The starting design is a nanobody against an adhesin domain-containing protein from Pseudoalteromonas. It sits across the target's strands and a row of loops rich in glycine and valine, with CDR1 and CDR2 covering the loops and CDR3 reaching a cluster of acidic side chains.

Target sequence: MKKVALVLALSAAAMTAQAEESKTITASFPSNSLAELEVDIAVGKIDLQTYNGDTIEVEILVEPKESDSWFGKPDVSEATLNSNTSGDKLSLEINSDDYELSWQVKVPVNLALDVEVGVGKIDIQDLNNSADLEVGVGKIKIETTTTDFKKVSLDSGVGKTAMSGFGNVETSEKSMVGSTTDYRGQGQYSIDAEVGVGNIRLRRD

Starting nanobody: QVQLVESGGGLVQPGRSLRLSCAASGYKHPLYYAAWYRQAPGKQRELVASIIVDDSTNYADSVKGRFTISRDNGKNTVYLQMNSLKPEDTAVYYCNVLSDRYWGQGTQVTVSS

A model of the two together, with the target as the first chain:
Amino acid sequence: MKKVALVLALSAAAMTAQAEESKTITASFPSNSLAELEVDIAVGKIDLQTYNGDTIEVEILVEPKESDSWFGKPDVSEATLNSNTSGDKLSLEINSDDYELSWQVKVPVNLALDVEVGVGKIDIQDLNNSADLEVGVGKIKIETTTTDFKKVSLDSGVGKTAMSGFGNVETSEKSMVGSTTDYRGQGQYSIDAEVGVGNIRLRRD
Amino acid sequence: QVQLVESGGGLVQPGRSLRLSCAASGYKHPLYYAAWYRQAPGKQRELVASIIVDDSTNYADSVKGRFTISRDNGKNTVYLQMNSLKPEDTAVYYCNVLSDRYWGQGTQVTVSS
Repeated sequence: MKKVALVLALSAAAMTAQAEESKTITASFPSNSLAELEVDIAVGKIDLQTYNGDTIEVEILVEPKESDSWFGKPDVSEATLNSNTSGDKLSLEINSDDYELSWQVKVPVNLALDVEVGVGKIDIQDLNNSADLEVGVGKIKIETTTTDFKKVSLDSGVGKTAMSGFGNVETSEKSMVGSTTDYRGQGQYSIDAEVGVGNIRLRRD
Repeated sequence: QVQLVESGGGLVQPGRSLRLSCAASGYKHPLYYAAWYRQAPGKQRELVASIIVDDSTNYADSVKGRFTISRDNGKNTVYLQMNSLKPEDTAVYYCNVLSDRYWGQGTQVTVSS
């Protein structure tokens, strides 16, 4: 029985498995036939930046969630990015809910966004299109250089909502602990952002 | 496609109990935030009870001590146990998941002699 000989047999496969406390997935998608990007994340965060370009660029750091069971510990090497195109919508998600994810996304400005996060946060840097955003527990933060929107609706079941850099914003306490912010303007695009527990902020720079 | 279906409403006498259920189908995540609202005739919809991820609960003052919200994430179902019902509790009761996004069709609760 040779534990030392097993080191050489493990160095290719076992170093990959044992060295992989995290995994980085990268992907690039042409956007020329698309009008919408949809992302679904069970646990984690997404940092999304809009830009003038014609590809969707995705980088995902995959980390295991904690598990009490030796057999229940997720293997990050098995994480894969599932993509599906239906009509003009690209839908992206990781193949399992057992990971903690950190997404970095560059998306062309001509795409509307539909982003769902179960636990964590959505951070959008320079929103220039319509967005439909949900977080179960956590935060939504939106920054924009867009001068106006057609409609903005921010709603938190427990927590705060705020919209700054625009005139005539209506923010009210909803029930005892929640918040709603509503705005109508002269722009082209609409934002609908909702958090079950947590905060939403939209700011014009 | 998320659908919420409420059940368990009805006509009851004051002092009696009802249990409302709301089954959520098509929702991909656990019910991290769930709530019951109600709307009496001629009044605005108001929060009755909510429950969040750590099982913390929140209740309207008018129902505190009489109503209990609970959930079963294994069945994607939220419940409202309503004890010691009063005529003032008469309303349509709505299930809500994820803040203002998903709502059920409502179930009528009528408390009268």

Residues are numbered sequentially along each chain, not by an antibody scheme. All structures and outcomes here are computed predictions, and none comes from an assay. Each round makes replacements in the best design so far, called the reference, and is compared with it.

Round 1 makes K28N and R101M, and predicted affinity decreases sharply. In the reference, K28 of CDR1 forms salt bridges with the target's D40 and E93, and R101 of CDR3 with its D132, E134, D192 and E194. Removing both positive charges probably costs attraction to this acidic surface. The variant cannot be placed with confidence, so its contacts are unknown.

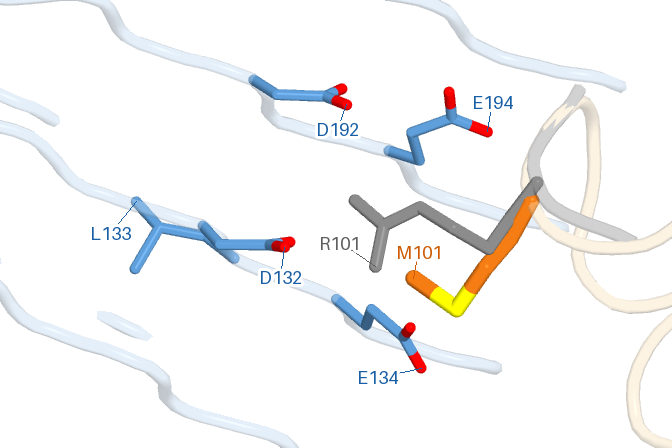
R101M laid onto the earlier pose near target D132, E134, D192 and E194, with the old side chain gray, the new one orange and the target's residues blue. In every panel, a dashed line is a polar contact in that particular model; a bond that most other predictions lack is treated as absent in the text.

Round 2 combines Y33F with S99L and ranks lower. Y33 of CDR1 rests against target G157, V158, G196 and V197, while S99 of CDR3 hydrogen-bonds to target D155, K174 and the G157 backbone. Both positions lose a hydroxyl, and leucine adds bulk near the target's main chain. With no reliable pose, the two effects cannot be separated.

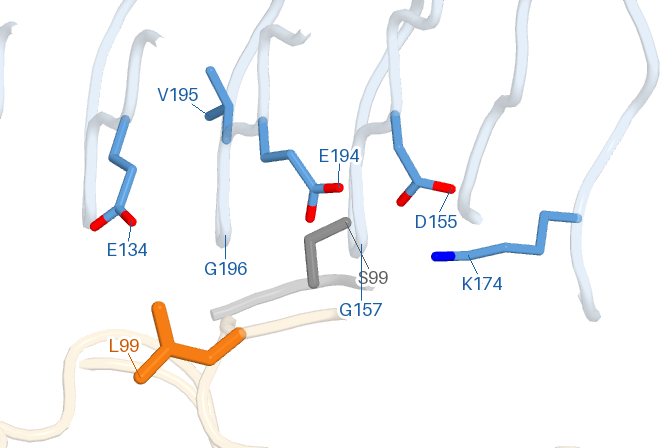
S99L laid onto the earlier pose, with target D155, G157 and K174.

Y32S and S99K, in round 3, bring a large predicted loss. The ring of Y32 in CDR1 covers target G118, V119, G136 and V137. Glycines leave backbone exposed for a flat ring to lie against, and serine is probably too small to substitute. Lysine at 99 could also be repelled by target K174, though the variant's placement is uncertain.

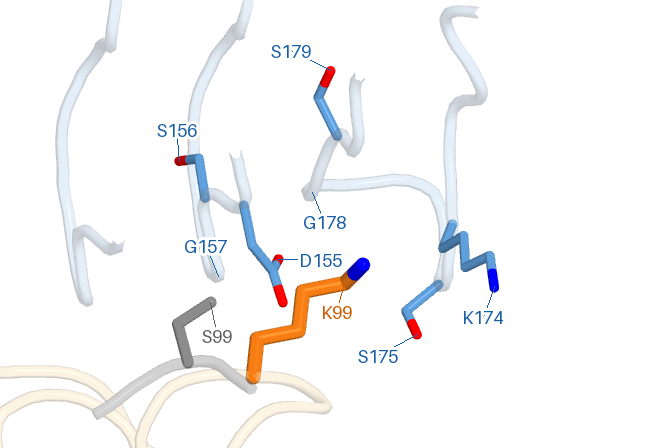
S99K with target D155, G157 and K174.

With L98S and S99A, round 4 comes out far behind in the prediction. L98 of CDR3 lies against target E134, and serine offers much less nonpolar surface. Alanine at 99 gives up the side-chain hydrogen bonds with little to offer in exchange. No dependable pose shows which change matters more.

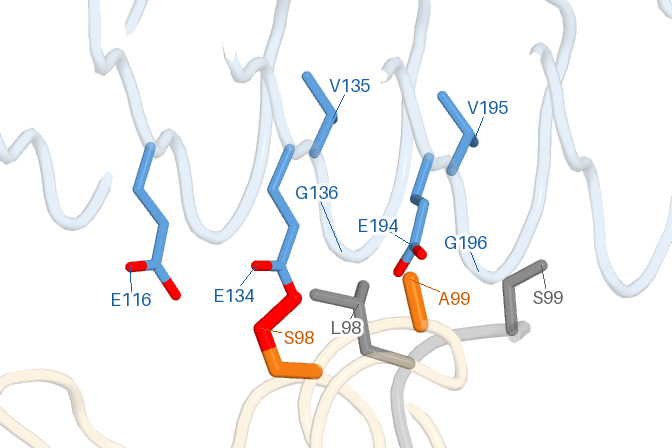
S99A and L98S with target E134, G136 and E194.

Round 5 pairs S99R with Y102N and is expected to give a weaker binder. Y102 of CDR3 both touches and hydrogen-bonds to target E134, which the shorter asparagine may not reach. Arginine suits acidic surroundings in principle, but may be too long for the place serine occupies. The binding mode is unresolved.

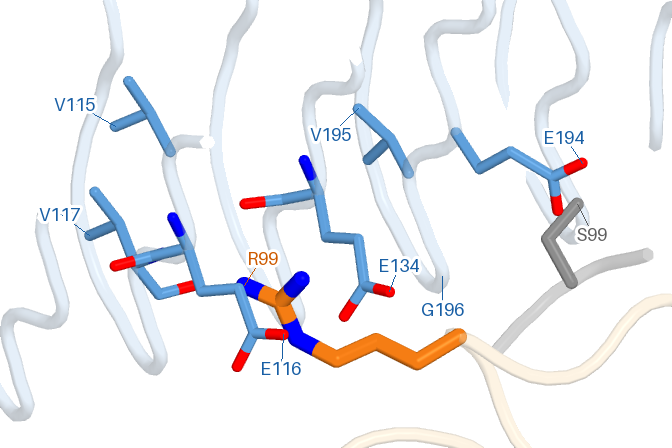
S99R laid onto the earlier pose, with target E116, E134 and E194.

In round 6, S99R returns alongside D100E, and the design ranks much lower, again without a settled pose. D100 of CDR3 hydrogen-bonds through its backbone to target E194, but its negative charge lies close to both that residue and D155. Glutamate keeps this likely repulsion and adds length beside an already enlarged position 99.

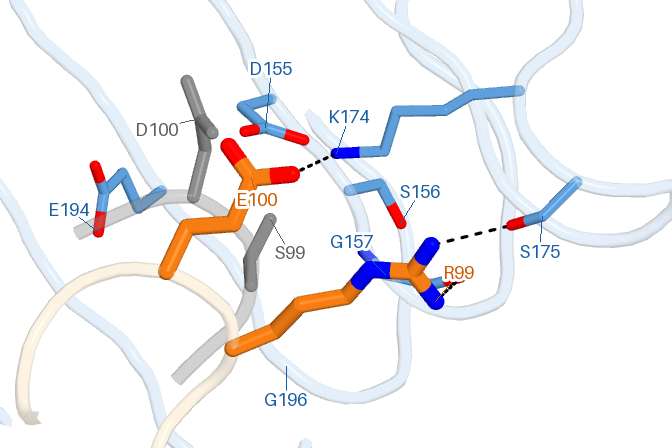
S99R and D100E with target D155, K174 and E194.

Round 7 introduces Y32N and N58I, and predicted affinity decreases steeply. N58 of CDR2 only grazes target V177, whereas Y32 spans two target loops. The lost ring is therefore the likelier cause, although the model offers no trustworthy complex to check.

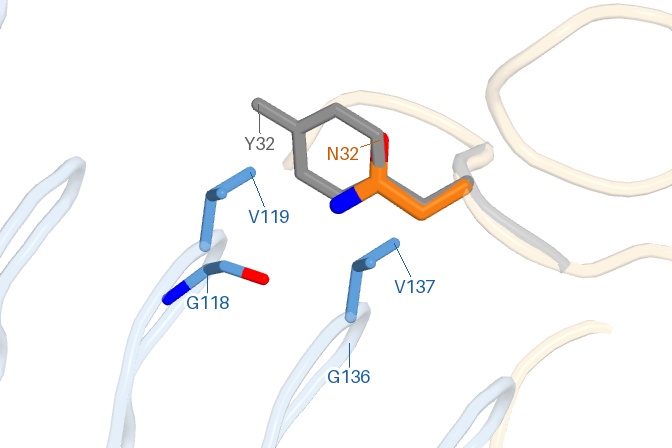
Y32N laid onto the earlier pose, with target G118, V119, G136 and V137.

The replacements of round 8, I52V and L98Y, produce a large predicted loss. I52 of CDR2 meets target V197, a hydrophobic contact that the shorter valine may loosen. Tyrosine may be too bulky where L98 meets target E134. Both ideas are tentative, since the variant finds no clear position.

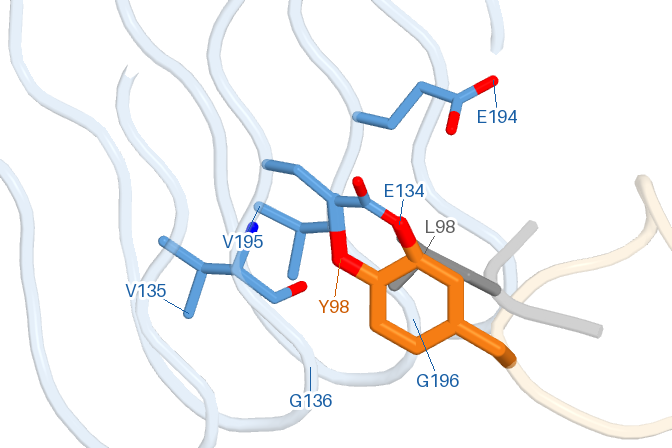
L98Y with target E134, G136, E194 and V195.

Round 9, with H29Y and L98Q, is expected to yield a much weaker binder. H29 of CDR1 hydrogen-bonds to target D40 and lies against G118, a geometry that the longer tyrosine is unlikely to reproduce. Glutamine makes position 98 polar without keeping leucine's branched shape. The new contacts remain undetermined.

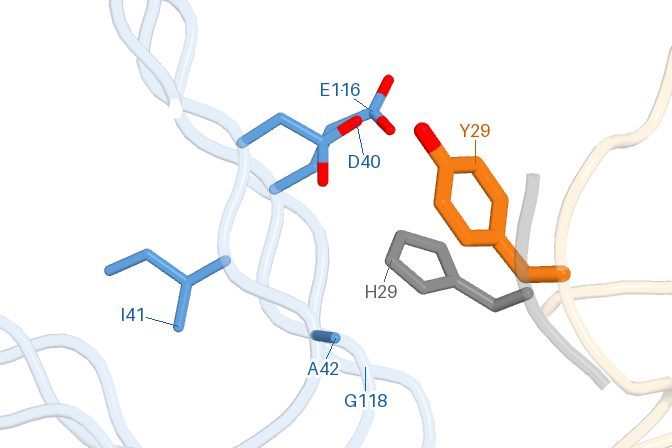
H29Y laid onto the earlier pose, with target D40 and G118.

K28E and L98K together rank far lower in round 10. Glutamate at 28 puts a negative charge where lysine paired with target D40 and E93. Lysine at 98 could in principle pair with target E134, but no convincing pose emerges, and any such benefit fails to rescue the combination.

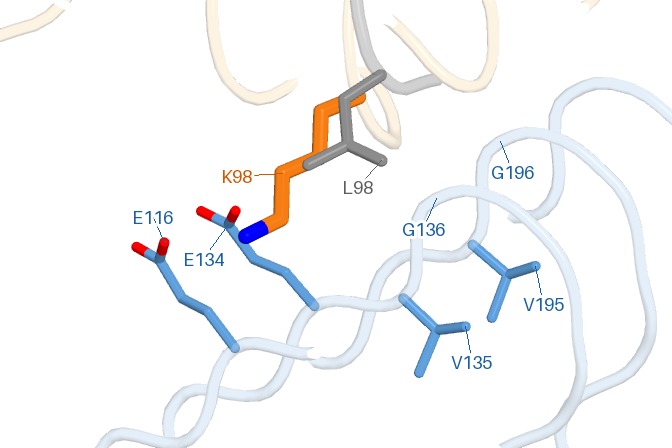
L98K laid onto the earlier pose, with target E116 and E134.

Round 11 tests K28N with D100N and comes out behind in the prediction. Neutralizing position 100 should ease repulsion from target D155 and E194, while neutralizing 28 forfeits its salt bridges. The cost may exceed the relief, but the pose is too uncertain to say.

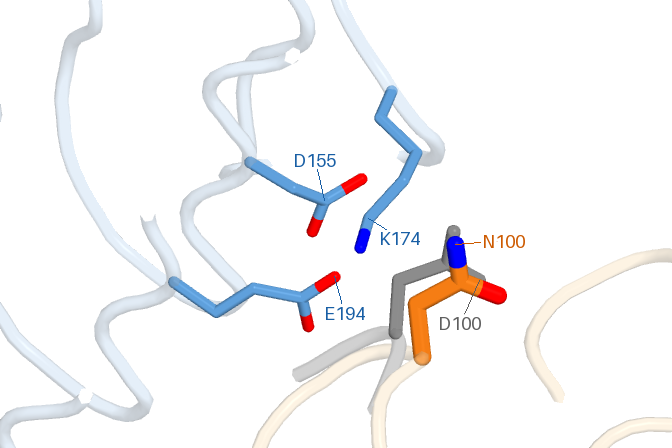
D100N laid onto the earlier pose, with target D155, K174 and E194.

For Y32D and Y59H, in round 12, predicted affinity decreases greatly and no firm pose is found. Y59 of CDR2 has no consistent contact with the target, so suspicion falls on position 32, where a small charged group replaces the ring over the glycine and valine loops. The starting design is still the reference.

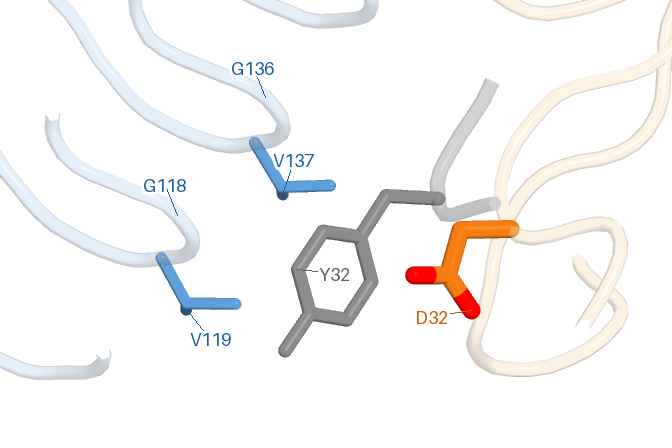
Y32D with target G118, V119, G136 and V137.

Round 13 makes S99P and R101K, and predicted affinity increases. P99 trades serine's hydrogen bonds for close contact with target D155, S156, G157, V195 and G196, so those bonds are dispensable here. Its compact ring may fit the surface and stiffen CDR3 in a way the other residues tried at 99 cannot. K101 keeps salt bridges to target D132 and E134 and still touches E194, but loses those to D192 and E194 and arginine's hydrogen bonds.

Elsewhere, framework residue L47 moves from target S175 to M176, Y33 leaves target V158, and D100 loses its backbone bond to target E194. Neither replacement can be credited alone, and both pass into the new reference.

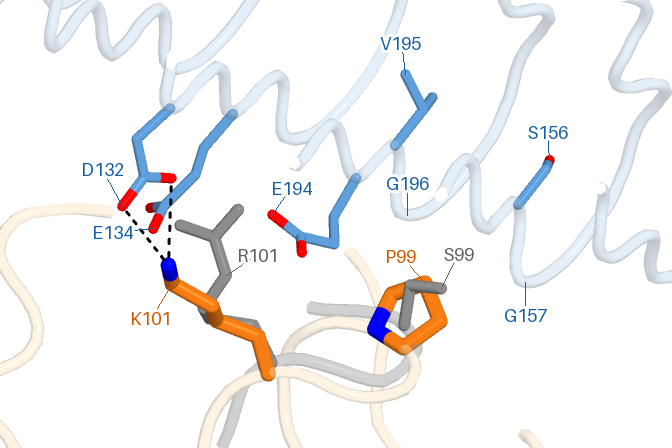
S99P and R101K with target D132, E134, G157, E194 and G196.

Round 14 adds V53I and D100P, for a large predicted gain. The pose shifts, and the new side chains themselves touch little. Position 53 in CDR2 exchanges a glancing contact with target V137 for one with V119, and P100 only brushes target E116 and E134. Proline removes the negative charge that sat beside target D155, and a second consecutive proline may further restrain CDR3, although its effect is not isolated from that of I53.

In the new arrangement, P99 gains target E116 and G118, and L98 leaves target E134 and gains V195. K28 loses its salt bridge to target D40, and L47 its contact with M176, so the predicted gain does not need either. This variant becomes the reference.

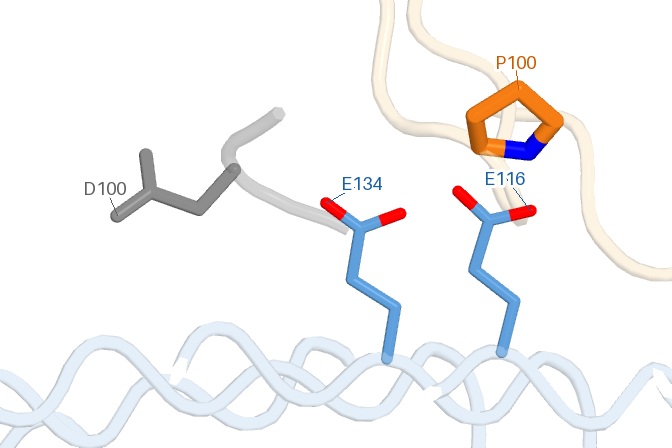
D100P with target E116 and E134, the old binder laid onto the new pose.

Round 15 tries P30S and Y32R and ranks much lower, with no well-defined complex. P30 of CDR1 makes only light contact with target D97, but may help hold the loop's shape. Y32 now covers target A42, G118 and V119, an uncharged patch that probably suits a flexible, charged arginine poorly.

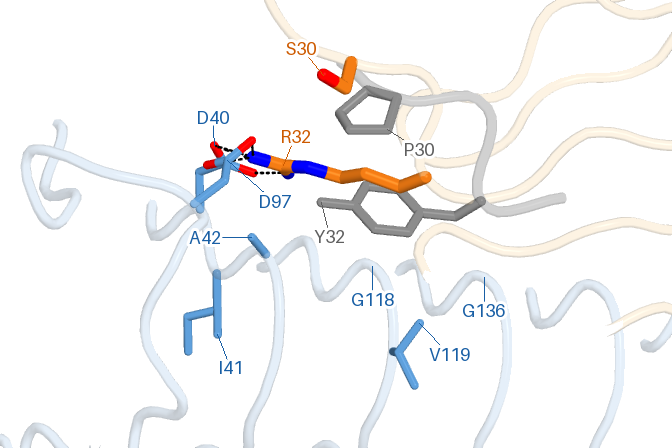
Y32R and P30S with target A42, D97, G118 and V119.

Y32L and I53F, in round 16, come out far behind in the prediction. L32 retains target G118 and V119 but loses A42, while F53 gains fuller contact with target V119 and V137. In CDR3, L98 gains target G136 but loses E194, and P99 loses target E116. Hydrophobicity alone may be insufficient at 32, or the larger F53 may push the binder out of register. Neither replacement is kept.

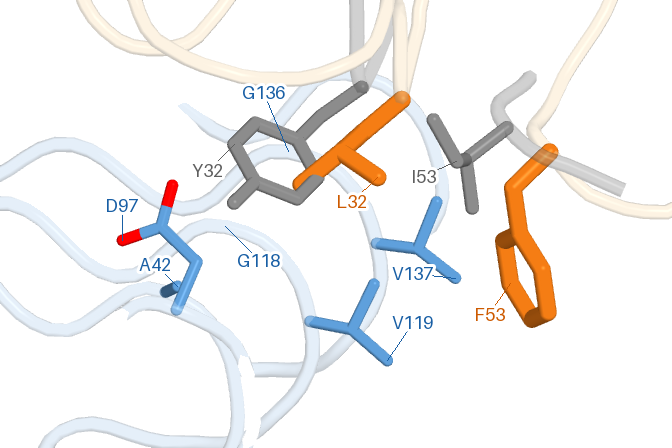
Y32L and I53F with target A42, G118, V119 and V137.

The best design overall is that of round 14, carrying V53I, S99P, D100P and R101K. It is expected to be a much stronger binder than the start, and its interface is modelled with confidence.

Final nanobody: QVQLVESGGGLVQPGRSLRLSCAASGYKHPLYYAAWYRQAPGKQRELVASIIIDDSTNYADSVKGRFTISRDNGKNTVYLQMNSLKPEDTAVYYCNVLPPKYWGQGTQVTVSS

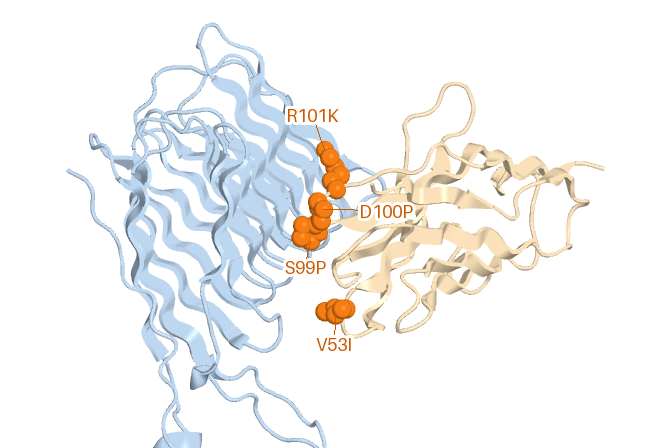
The final complex, with the target pale blue, the binder pale orange and side chains that differ from the start as orange spheres.

Against this target, the predictions favor aromatic and aliphatic cover for the glycine and valine loops. The binder's Y32 lies over target A42, G118 and V119, Y33 over G136, G196 and V197, I52 against V137 and V197, and I53 lightly against V119. Around these, H29 hydrogen-bonds to target D40, N58 touches target V158, and the L47 backbone bonds to target S175.

In CDR3, they favor leucine at 98 against target E194 and V195, proline at 99 against target E116, V117 and G118, and an uncharged proline at 100. Position 101 appears to suit a positive side chain, with K101 forming a salt bridge to target E194 and a backbone hydrogen bond to E134.

The predictions argue against replacing Y32 or L98, placing long side chains at 99, or keeping an acid at 100 near the target's own acids. Because every replacement is tested with a partner, these preferences are inferences from pairs.